The target is an MmcQ/YjbR family DNA-binding protein from Maricaulaceae.

Target sequence: MHKDLPELIAYALTLPEASEHHPWGDIAIKVGGKKTFVFMSGGRSGTGCAITAKLPESGQAVLSVHEFASPAGYGLGKSGWVYACFEEGEDAPVELLKGWIDESWRAIAPKALVKAFSAGVQPR

Starting antibody Fv, with VH and VL each numbered sequentially: VH: EVQLVQSGAEVKKPGASVKVSCKASGYTFTNYIISWVRQAPGQRLEWMGYINWRSGNTKYNEKFTGRVTITRDTSASTAYMELSSLRSEDTAVYYCARSPPPFFPAEDDDVIYWGQGTLVTVSS VL: DIQMTQSPSSLSASVGDRVTITCRASQDDLDFINWYQQKPGKAPKLLLYYIDSLQSGVPSRFSGSGSGTDYTLTISSLQPEDFATYFCQQDDLEQWTFGGGTKVEIK

Structure prediction before any mutation:
Amino acid sequence: MHKDLPELIAYALTLPEASEHHPWGDIAIKVGGKKTFVFMSGGRSGTGCAITAKLPESGQAVLSVHEFASPAGYGLGKSGWVYACFEEGEDAPVELLKGWIDESWRAIAPKALVKAFSAGVQPR
Amino acid sequence: EVQLVQSGAEVKKPGASVKVSCKASGYTFTNYIISWVRQAPGQRLEWMGYINWRSGNTKYNEKFTGRVTITRDTSASTAYMELSSLRSEDTAVYYCARSPPPFFPAEDDDVIYWGQGTLVTVSS
Amino acid sequence: DIQMTQSPSSLSASVGDRVTITCRASQDDLDFINWYQQKPGKAPKLLLYYIDSLQSGVPSRFSGSGSGTDYTLTISSLQPEDFATYFCQQDDLEQWTFGGGTKVEIK
Repeated sequence: MHKDLPELIAYALTLPEASEHHPWGDIAIKVGGKKTFVFMSGGRSGTGCAITAKLPESGQAVLSVHEFASPAGYGLGKSGWVYACFEEGEDAPVELLKGWIDESWRAIAPKALVKAFSAGVQPR
Repeated sequence: EVQLVQSGAEVKKPGASVKVSCKASGYTFTNYIISWVRQAPGQRLEWMGYINWRSGNTKYNEKFTGRVTITRDTSASTAYMELSSLRSEDTAVYYCARSPPPFFPAEDDDVIYWGQGTLVTVSS
Repeated sequence: DIQMTQSPSSLSASVGDRVTITCRASQDDLDFINWYQQKPGKAPKLLLYYIDSLQSGVPSRFSGSGSGTDYTLTISSLQPEDFATYFCQQDDLEQWTFGGGTKVEIK
């Protein structure tokens, strides 16, 4: 497992109603046990740090600025999902990717849950 | 070019087993899903299960619990589906199909490829 | 129960007609709804994936729409080669579920 994957998985699981699932032996984190908000894997090599998240707010900027980002496959790119992969020996930009996980969770989770979570967090 | 070539038609008696092969070629990705689907005459398509090509991980439709086994031989680029304790209602065309994983970049021309089908006839 | 409910089960139409077929998914996870055309004795042919993405080589008269549990395939102007059975498929990343099909027949 790529050295940065465990931290990203652990972070995703801190979000309300998050649970870990393993479709095909990879990683999907679902909210409410139903809707996936982030995919993670070892990528094509099996040893990398790959993440796919829904970015309706930042996705266009991410795709234009970062060479490592591309539209997700299987039609997901049309719905704002973005893919990135960092190979073994590369550091993943963990703080940036936690931001992707946050945005994706807010986009997928039920609106009442998002509202309740925001109300429980001190405003900045 | 992606190709899925299945073994030829089979005639079986009730209580026997059948093993259908699906030879895959023309792709380089290691994390594909190979699904098995059947269609009885005049009926809807019915998903039987899948195998993850890379890991060998399987999942089966509970309708077939205990009767279906899906395997693969990576050196032969071939997936197999074996159905045991055959009944007359198992008479169907059996298909293999390949789907890409959703977390790769959007570069594939086709999303799902189907084999040509294998007719299995179960009669006394 | 995990099922795709498809309607109508059959319809009769003339060349040039607009045809609409619907599916209702029993569960909602991701919008992996695919549409297929099938002719007798042939393997299914993928028309649309992920609701509305057109497969390479498929004419633009085919289109898809929908969200949540309700999805639609539309053929804007039926052609002679379009008389076939159409069905939807949900891929929930764990299993596939198929609709019962809609046979489109010449009137």

Every structure and outcome here is computed, and none has been confirmed by experiment.

In the starting design, our first incumbent, VH Phe103 in CDR-H3 rests against the target's Asp26, Phe39 and Ser41. Does VH F103P strengthen binding?

Prediction: Yes, it strengthens binding. The proline keeps Phe39 and reaches target Thr52, while VH Pro101 meets target Trp24 and VL Asp52 forms a salt bridge with target Lys78. A compact, rigid residue may help the loop settle. This variant becomes the incumbent.

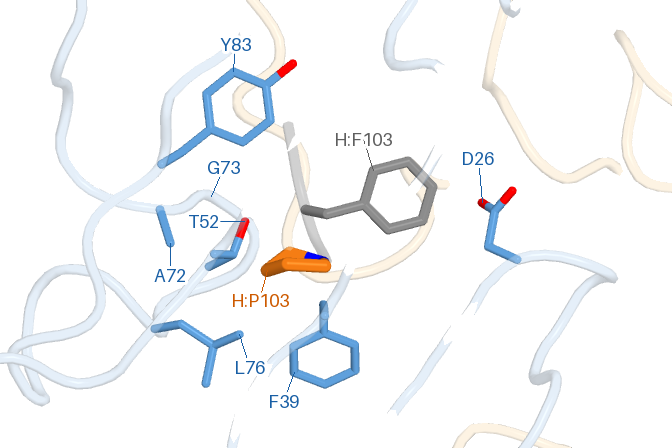
VH F103P near target Phe39 and Thr52, with the old side chain in gray, the new one in orange and target residues in blue. Each close-up shows one of several predicted models, with close polar atoms joined by dashes; the text follows the consensus of the predictions, so the two can differ.

VH Asn57 in CDR-H2 only grazes target Trp24 and Gly25, and VH Pro101 in CDR-H3 lies against Trp24. Is VH N57Y + P101H harmful or helpful?

Prediction: Helpful, apparently. The tyrosine covers Trp24 and Gly25, and the histidine keeps Trp24 while hydrogen-bonding to target Asp26. VH Asp110 also gains a bond to the backbone of target Tyr74. Better coverage of the Trp24 loop is a plausible reason, though neither change can claim the credit alone. Both are carried forward.

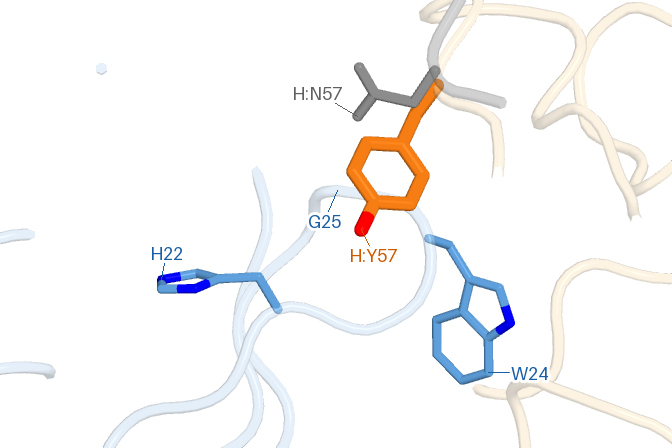
VH N57Y beside target His22, Trp24 and Gly25.

VH Tyr50 in CDR-H2 presses on target Trp24 and hydrogen-bonds to its backbone. Does VH Y50N gain or lose affinity against the incumbent?

Prediction: Neither; affinity is about the same. Asparagine hardly reaches Trp24, but VH Asn52 now leans on it, so a neighbour may be making up the difference. The incumbent stays.

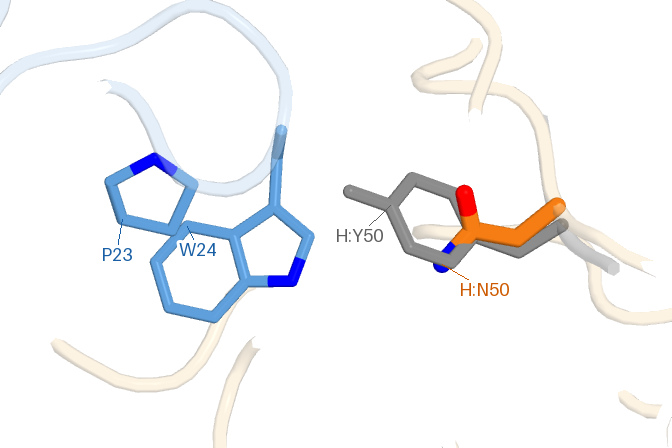
VH Y50N with target Pro23 and Trp24.

VH Y50W puts a larger ring in place of that same tyrosine on target Trp24. Is it affinity-enhancing, affinity-reducing or affinity-neutral?

Prediction: Affinity-reducing. Tryptophan still touches Trp24 but lacks the backbone hydrogen bond. Asparagine gave up that bond at no clear cost, so the extra bulk is the likelier problem. Tyrosine stays.

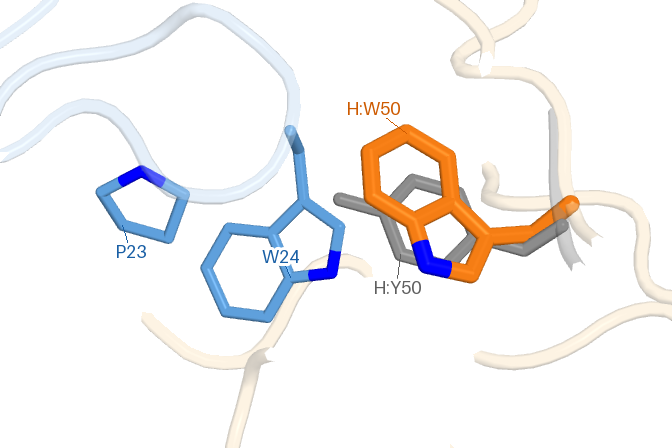
VH Y50W with target Pro23 and Trp24.

VH Pro103 contacts target Phe39 and Thr52, while VL Leu93 in CDR-L3 touches target Trp24 and Phe39 and bonds to Trp24 through its own backbone. Which direction does binding move with VH P103Y + VL L93Y?

Prediction: Sharply downward. VH Tyr103 spreads across the target from Trp24 to Ser41 and bonds to the Ile27 backbone, but VL Tyr93 lacks leucine's hydrogen bond, and VH Pro105 loses its bond to target Arg44. The added rings may crowd the site, though their effects cannot be separated. Neither is kept.

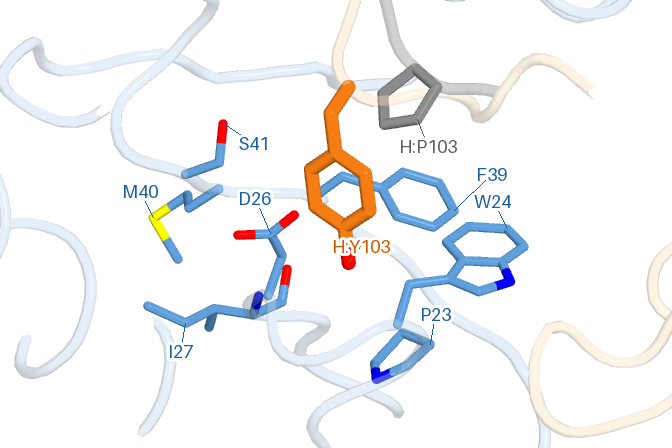
VH P103Y among target Trp24, Asp26, Ile27, Phe39, Met40 and Ser41.

VL Asp31 in CDR-L1 has no lasting contact with the target. What does VL D31F mean for target engagement?

Prediction: Probably stronger engagement. The phenylalanine has no lasting contact either, so the effect seems indirect. VL Phe32 gains target Gly75, VL Leu93 gains target Leu76, and VH Tyr57 bonds to the backbone of target His22, although the Lys78 salt bridge goes. Replacing a charge with a ring may reseat the neighbouring loops. This is the new incumbent.

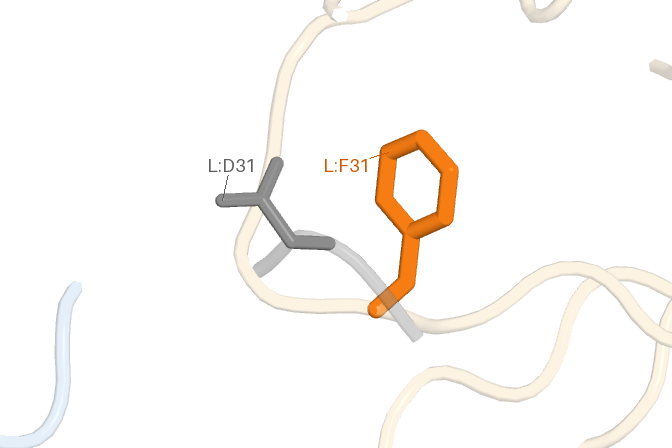
VL D31F, with no target residue near enough to be drawn.

VH Pro103 now adds a backbone hydrogen bond with target Gly73 to its contacts with Phe39 and Thr52. Does restoring phenylalanine with VH P103F strengthen binding?

Prediction: No, binding gets weaker. The ring extends to target Trp24, Leu76 and Trp81, but the Gly73 bond disappears and VL Asp91 lets go of target Tyr74. As in the earlier variants here, loop shape seems to count for more than a wide reach. Proline stays.

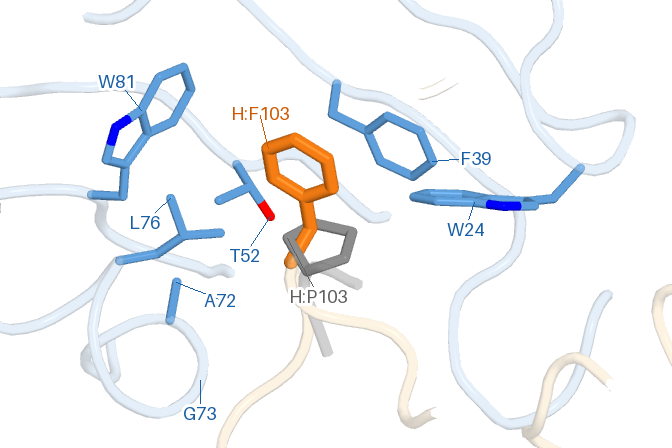
VH P103F among target Trp24, Phe39, Thr52, Gly73, Leu76 and Trp81.

Further along CDR-H3, VH Pro105 sits on target Tyr83, and its backbone bonds to target Arg44. Is VH P105W harmful or helpful?

Prediction: Very harmful, apparently. Tryptophan touches Arg44 but loses both the bond and Tyr83, and the antibody shifts on the target. The proline ring restricts the backbone and probably holds this turn in shape. The change is dropped.

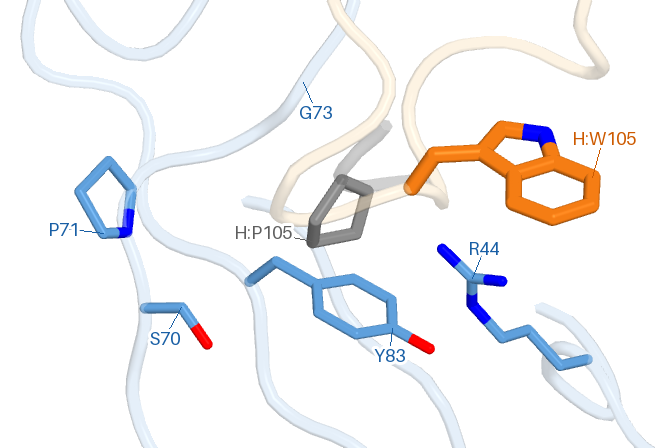
VH P105W near target Arg44 and Tyr83.

VH Tyr57 covers target Trp24 and Gly25 and bonds to the His22 backbone. Does VH Y57V gain or lose affinity?

Prediction: It loses affinity. Valine keeps Trp24 and Gly25 but has no polar group to offer His22. That suggests tyrosine's length and hydroxyl both matter, and it stays in the incumbent.

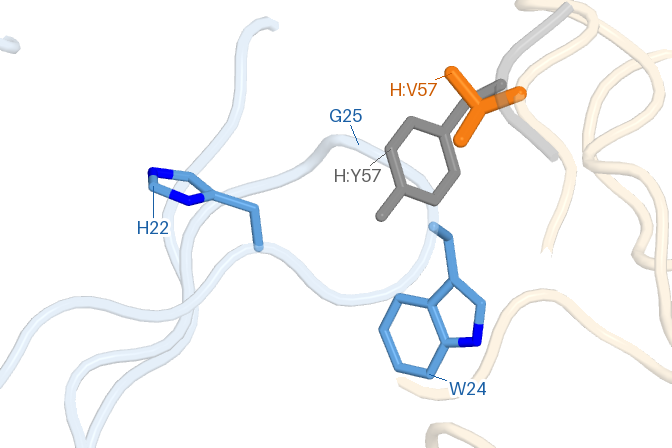
VH Y57V beside target His22, Trp24 and Gly25.

VH P105L places a branched hydrocarbon where proline meets target Arg44 and Tyr83. Does it enhance affinity, reduce it or leave it alone?

Prediction: It reduces affinity greatly. Leucine merely brushes target Arg44, Ala72 and Gly73, the binding pose moves, and VH Pro102 loses target Tyr74. Hydrophobicity appears to be no substitute for proline's geometry, so the incumbent holds.

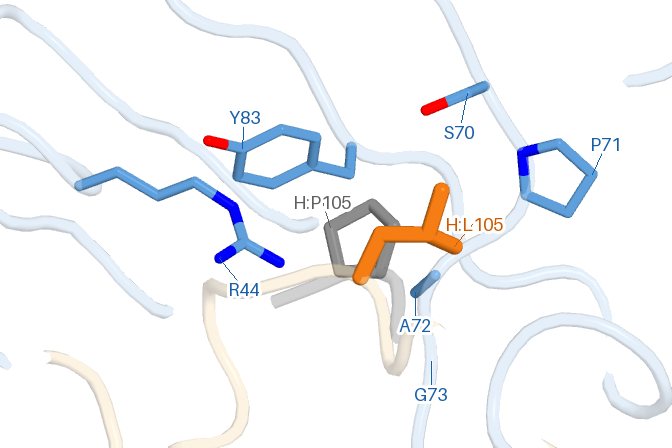
VH P105L near target Arg44, Ala72, Gly73 and Tyr83.

VH Ile33 in CDR-H1 touches target Trp24, as does VH Tyr57, which also reaches His22 and Gly25. Which way does binding move with VH I33L + Y57R?

Prediction: Steeply downward. Leucine keeps Trp24, but arginine retains only Gly25, and CDR-H3 loses its bond with target Gly73. Removing the tyrosine is a reasonable suspect given the valine result, but leucine may share the blame. Neither change survives.

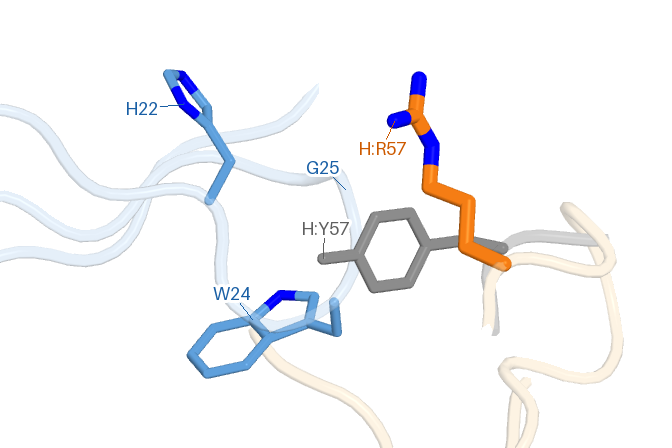
VH Y57R with target His22, Trp24 and Gly25.

In CDR-H3, VH Ser99 skims target Tyr74, and VH Glu107 forms a salt bridge with target Arg44. How does VH S99V + E107W affect engagement?

Prediction: Probably weaker engagement. Valine is just as marginal at Tyr74, while tryptophan lies against Arg44 without pairing with its charge. The lost salt bridge could explain the result, though it is not tested in isolation. The incumbent remains.

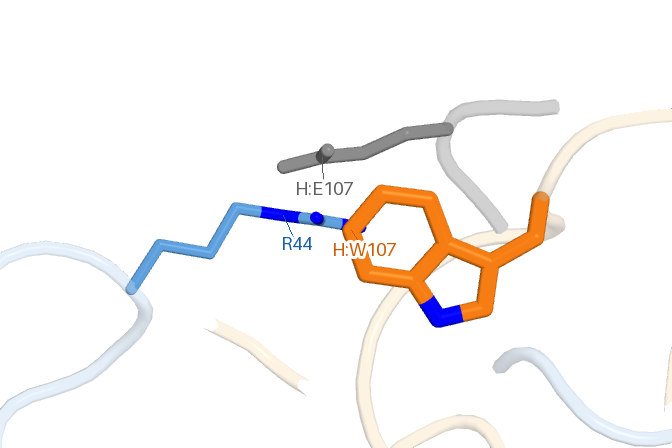
VH E107W next to target Arg44.

VH Asp110, also in CDR-H3, hydrogen-bonds to the backbone of target Tyr74. Does VH D110M strengthen binding?

Prediction: No, binding gets much weaker. Methionine touches Tyr74 without that bond, and the backbone bonds to target His22 and Gly73 vanish too. Aspartate probably provides a polar anchor that helps align the wider interface, and it is retained.

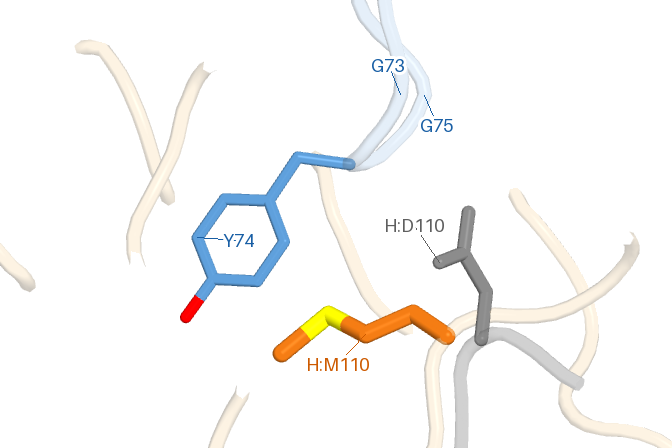
VH D110M beside target Gly73, Tyr74 and Gly75.

VH Phe104 in CDR-H3 nestles against target Gly43, Arg44 and Tyr83, while VH Glu107 pairs with Arg44. Is VH F104Y + E107S harmful or helpful?

Prediction: Harmful, apparently. Tyrosine preserves the ring contacts and adds hydrogen bonds to target Ser41 and the Gly43 and Gly73 backbones, but serine falls out of contact. Losing the salt bridge may outweigh those gains, although the tyrosine's own effect is unknown. Both changes are set aside.

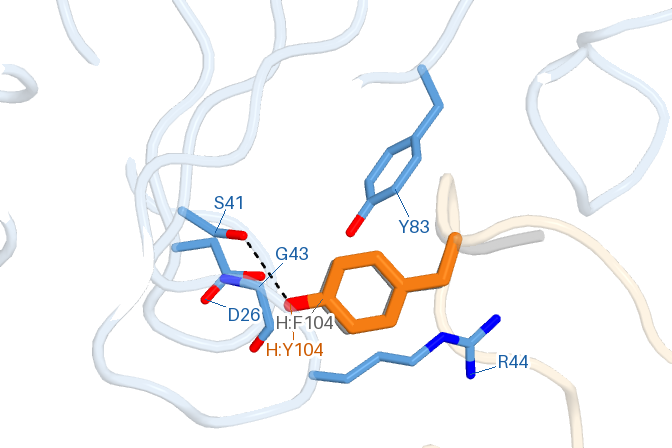
VH F104Y among target Ser41, Gly43, Arg44 and Tyr83.

VH P105T brings a small polar side chain to the proline's place by target Arg44 and Tyr83. Does this variant gain or lose affinity?

Prediction: It loses a great deal of affinity. Threonine bonds to Arg44 and touches Tyr83, yet the pose shifts, as it does with tryptophan and leucine. Since similar local contacts are not enough, proline's backbone constraint is the likeliest requirement. The incumbent is unchanged.

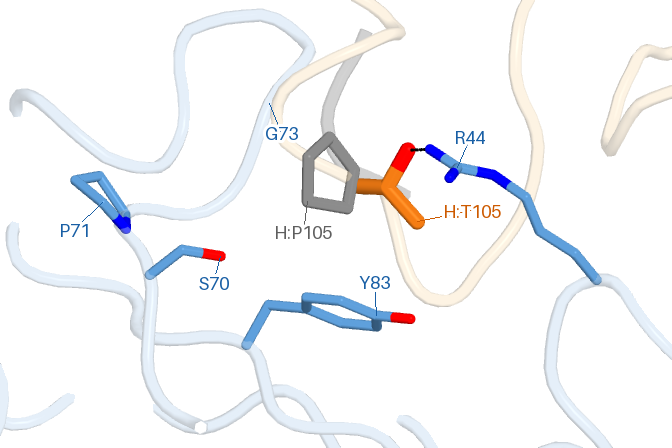
VH P105T near target Arg44 and Tyr83.

VH Tyr57 spans target His22, Trp24 and Gly25, and VL Tyr50 in CDR-L2 lies over target Tyr74 and Gly75. Is VH Y57Q + VL Y50G affinity-enhancing, affinity-reducing or neutral?

Prediction: Strongly affinity-reducing. Glutamine keeps only Trp24, glycine scarcely meets Tyr74, and VL Leu93 slips off target Tyr74 and Leu76. Stripping aromatic cover from both patches probably loosens the fit, with each change's share unknown. Both tyrosines stay.

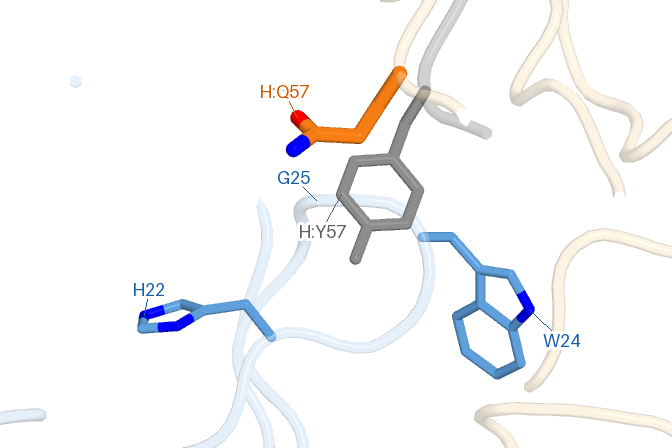
VH Y57Q with target His22, Trp24 and Gly25.

VH Pro102 in CDR-H3 contacts both Trp24 and Tyr74 on the target. Which direction does binding move with VH P102V?

Prediction: Downward. Valine keeps both and adds target Leu76, but the bonds to the target's Gly73 and His22 backbones are lost. A less constrained loop may position its neighbours less well. Proline is kept.

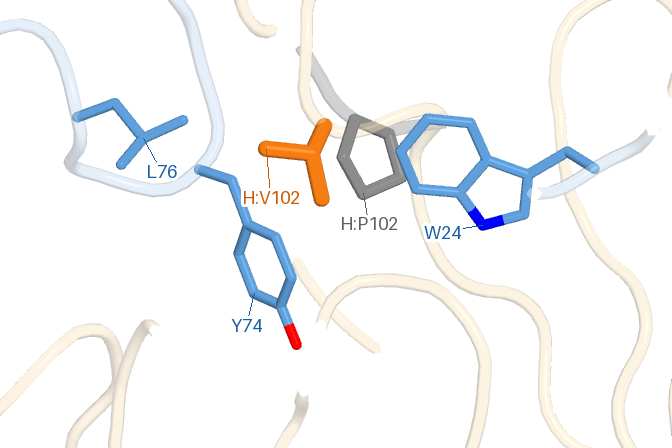
VH P102V among target Trp24, Tyr74 and Leu76.

The best design overall carries VH N57Y + P101H + F103P and VL D31F. It is predicted to bind far better than the starting antibody, with a confidently modelled interface.

Final sequence: VH: EVQLVQSGAEVKKPGASVKVSCKASGYTFTNYIISWVRQAPGQRLEWMGYINWRSGYTKYNEKFTGRVTITRDTSASTAYMELSSLRSEDTAVYYCARSPHPPFPAEDDDVIYWGQGTLVTVSS VL: DIQMTQSPSSLSASVGDRVTITCRASQDDLFFINWYQQKPGKAPKLLLYYIDSLQSGVPSRFSGSGSGTDYTLTISSLQPEDFATYFCQQDDLEQWTFGGGTKVEIK

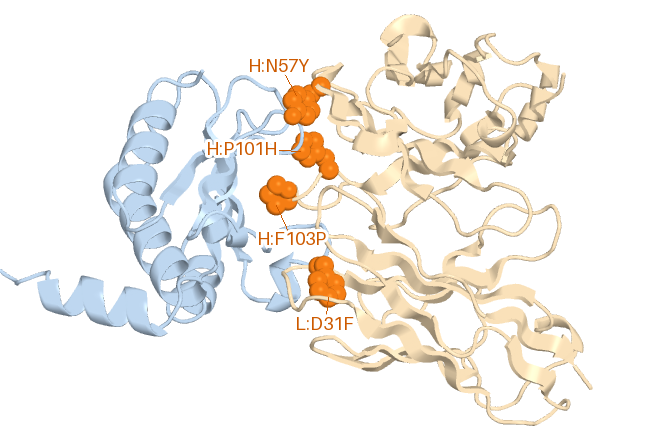
The whole final complex, with the target in pale blue, the binder in pale orange and side chains that differ from the start as orange spheres.

The predictions favor a binder that grips the target's Trp24 loop, its Gly73 to Leu76 stretch and Arg44 together. Around Trp24, they favor tyrosine at VH 57, which also reaches the His22 backbone, alongside VH His101 bonding to Asp26, with VH Ile33 and VL Leu93 adding hydrophobic cover. VH 50 accepts tyrosine or asparagine, but fares worse with tryptophan.

At target Tyr74, the favored arrangement combines VH Asp110 on the backbone with hydrogen bonding from VL Asp91 and aromatic cover from VL Tyr50 and Phe32 along the same stretch. Target Arg44 appears to want an acidic partner at VH 107, though that evidence comes only from paired changes, and VH Phe104 supplies a ring against Arg44 and Tyr83. Just outside the interface, phenylalanine is preferred to aspartate at VL 31.

Above all, the predictions favor prolines at VH 102, 103 and 105, probably because they fix the shape of CDR-H3 over target Phe39, Thr52 and Tyr83. They argue against aromatic rings at VH 103, against replacing VH Pro105, and against trading a polar anchor for hydrophobic bulk, even when the new side chain seems to touch more of the target.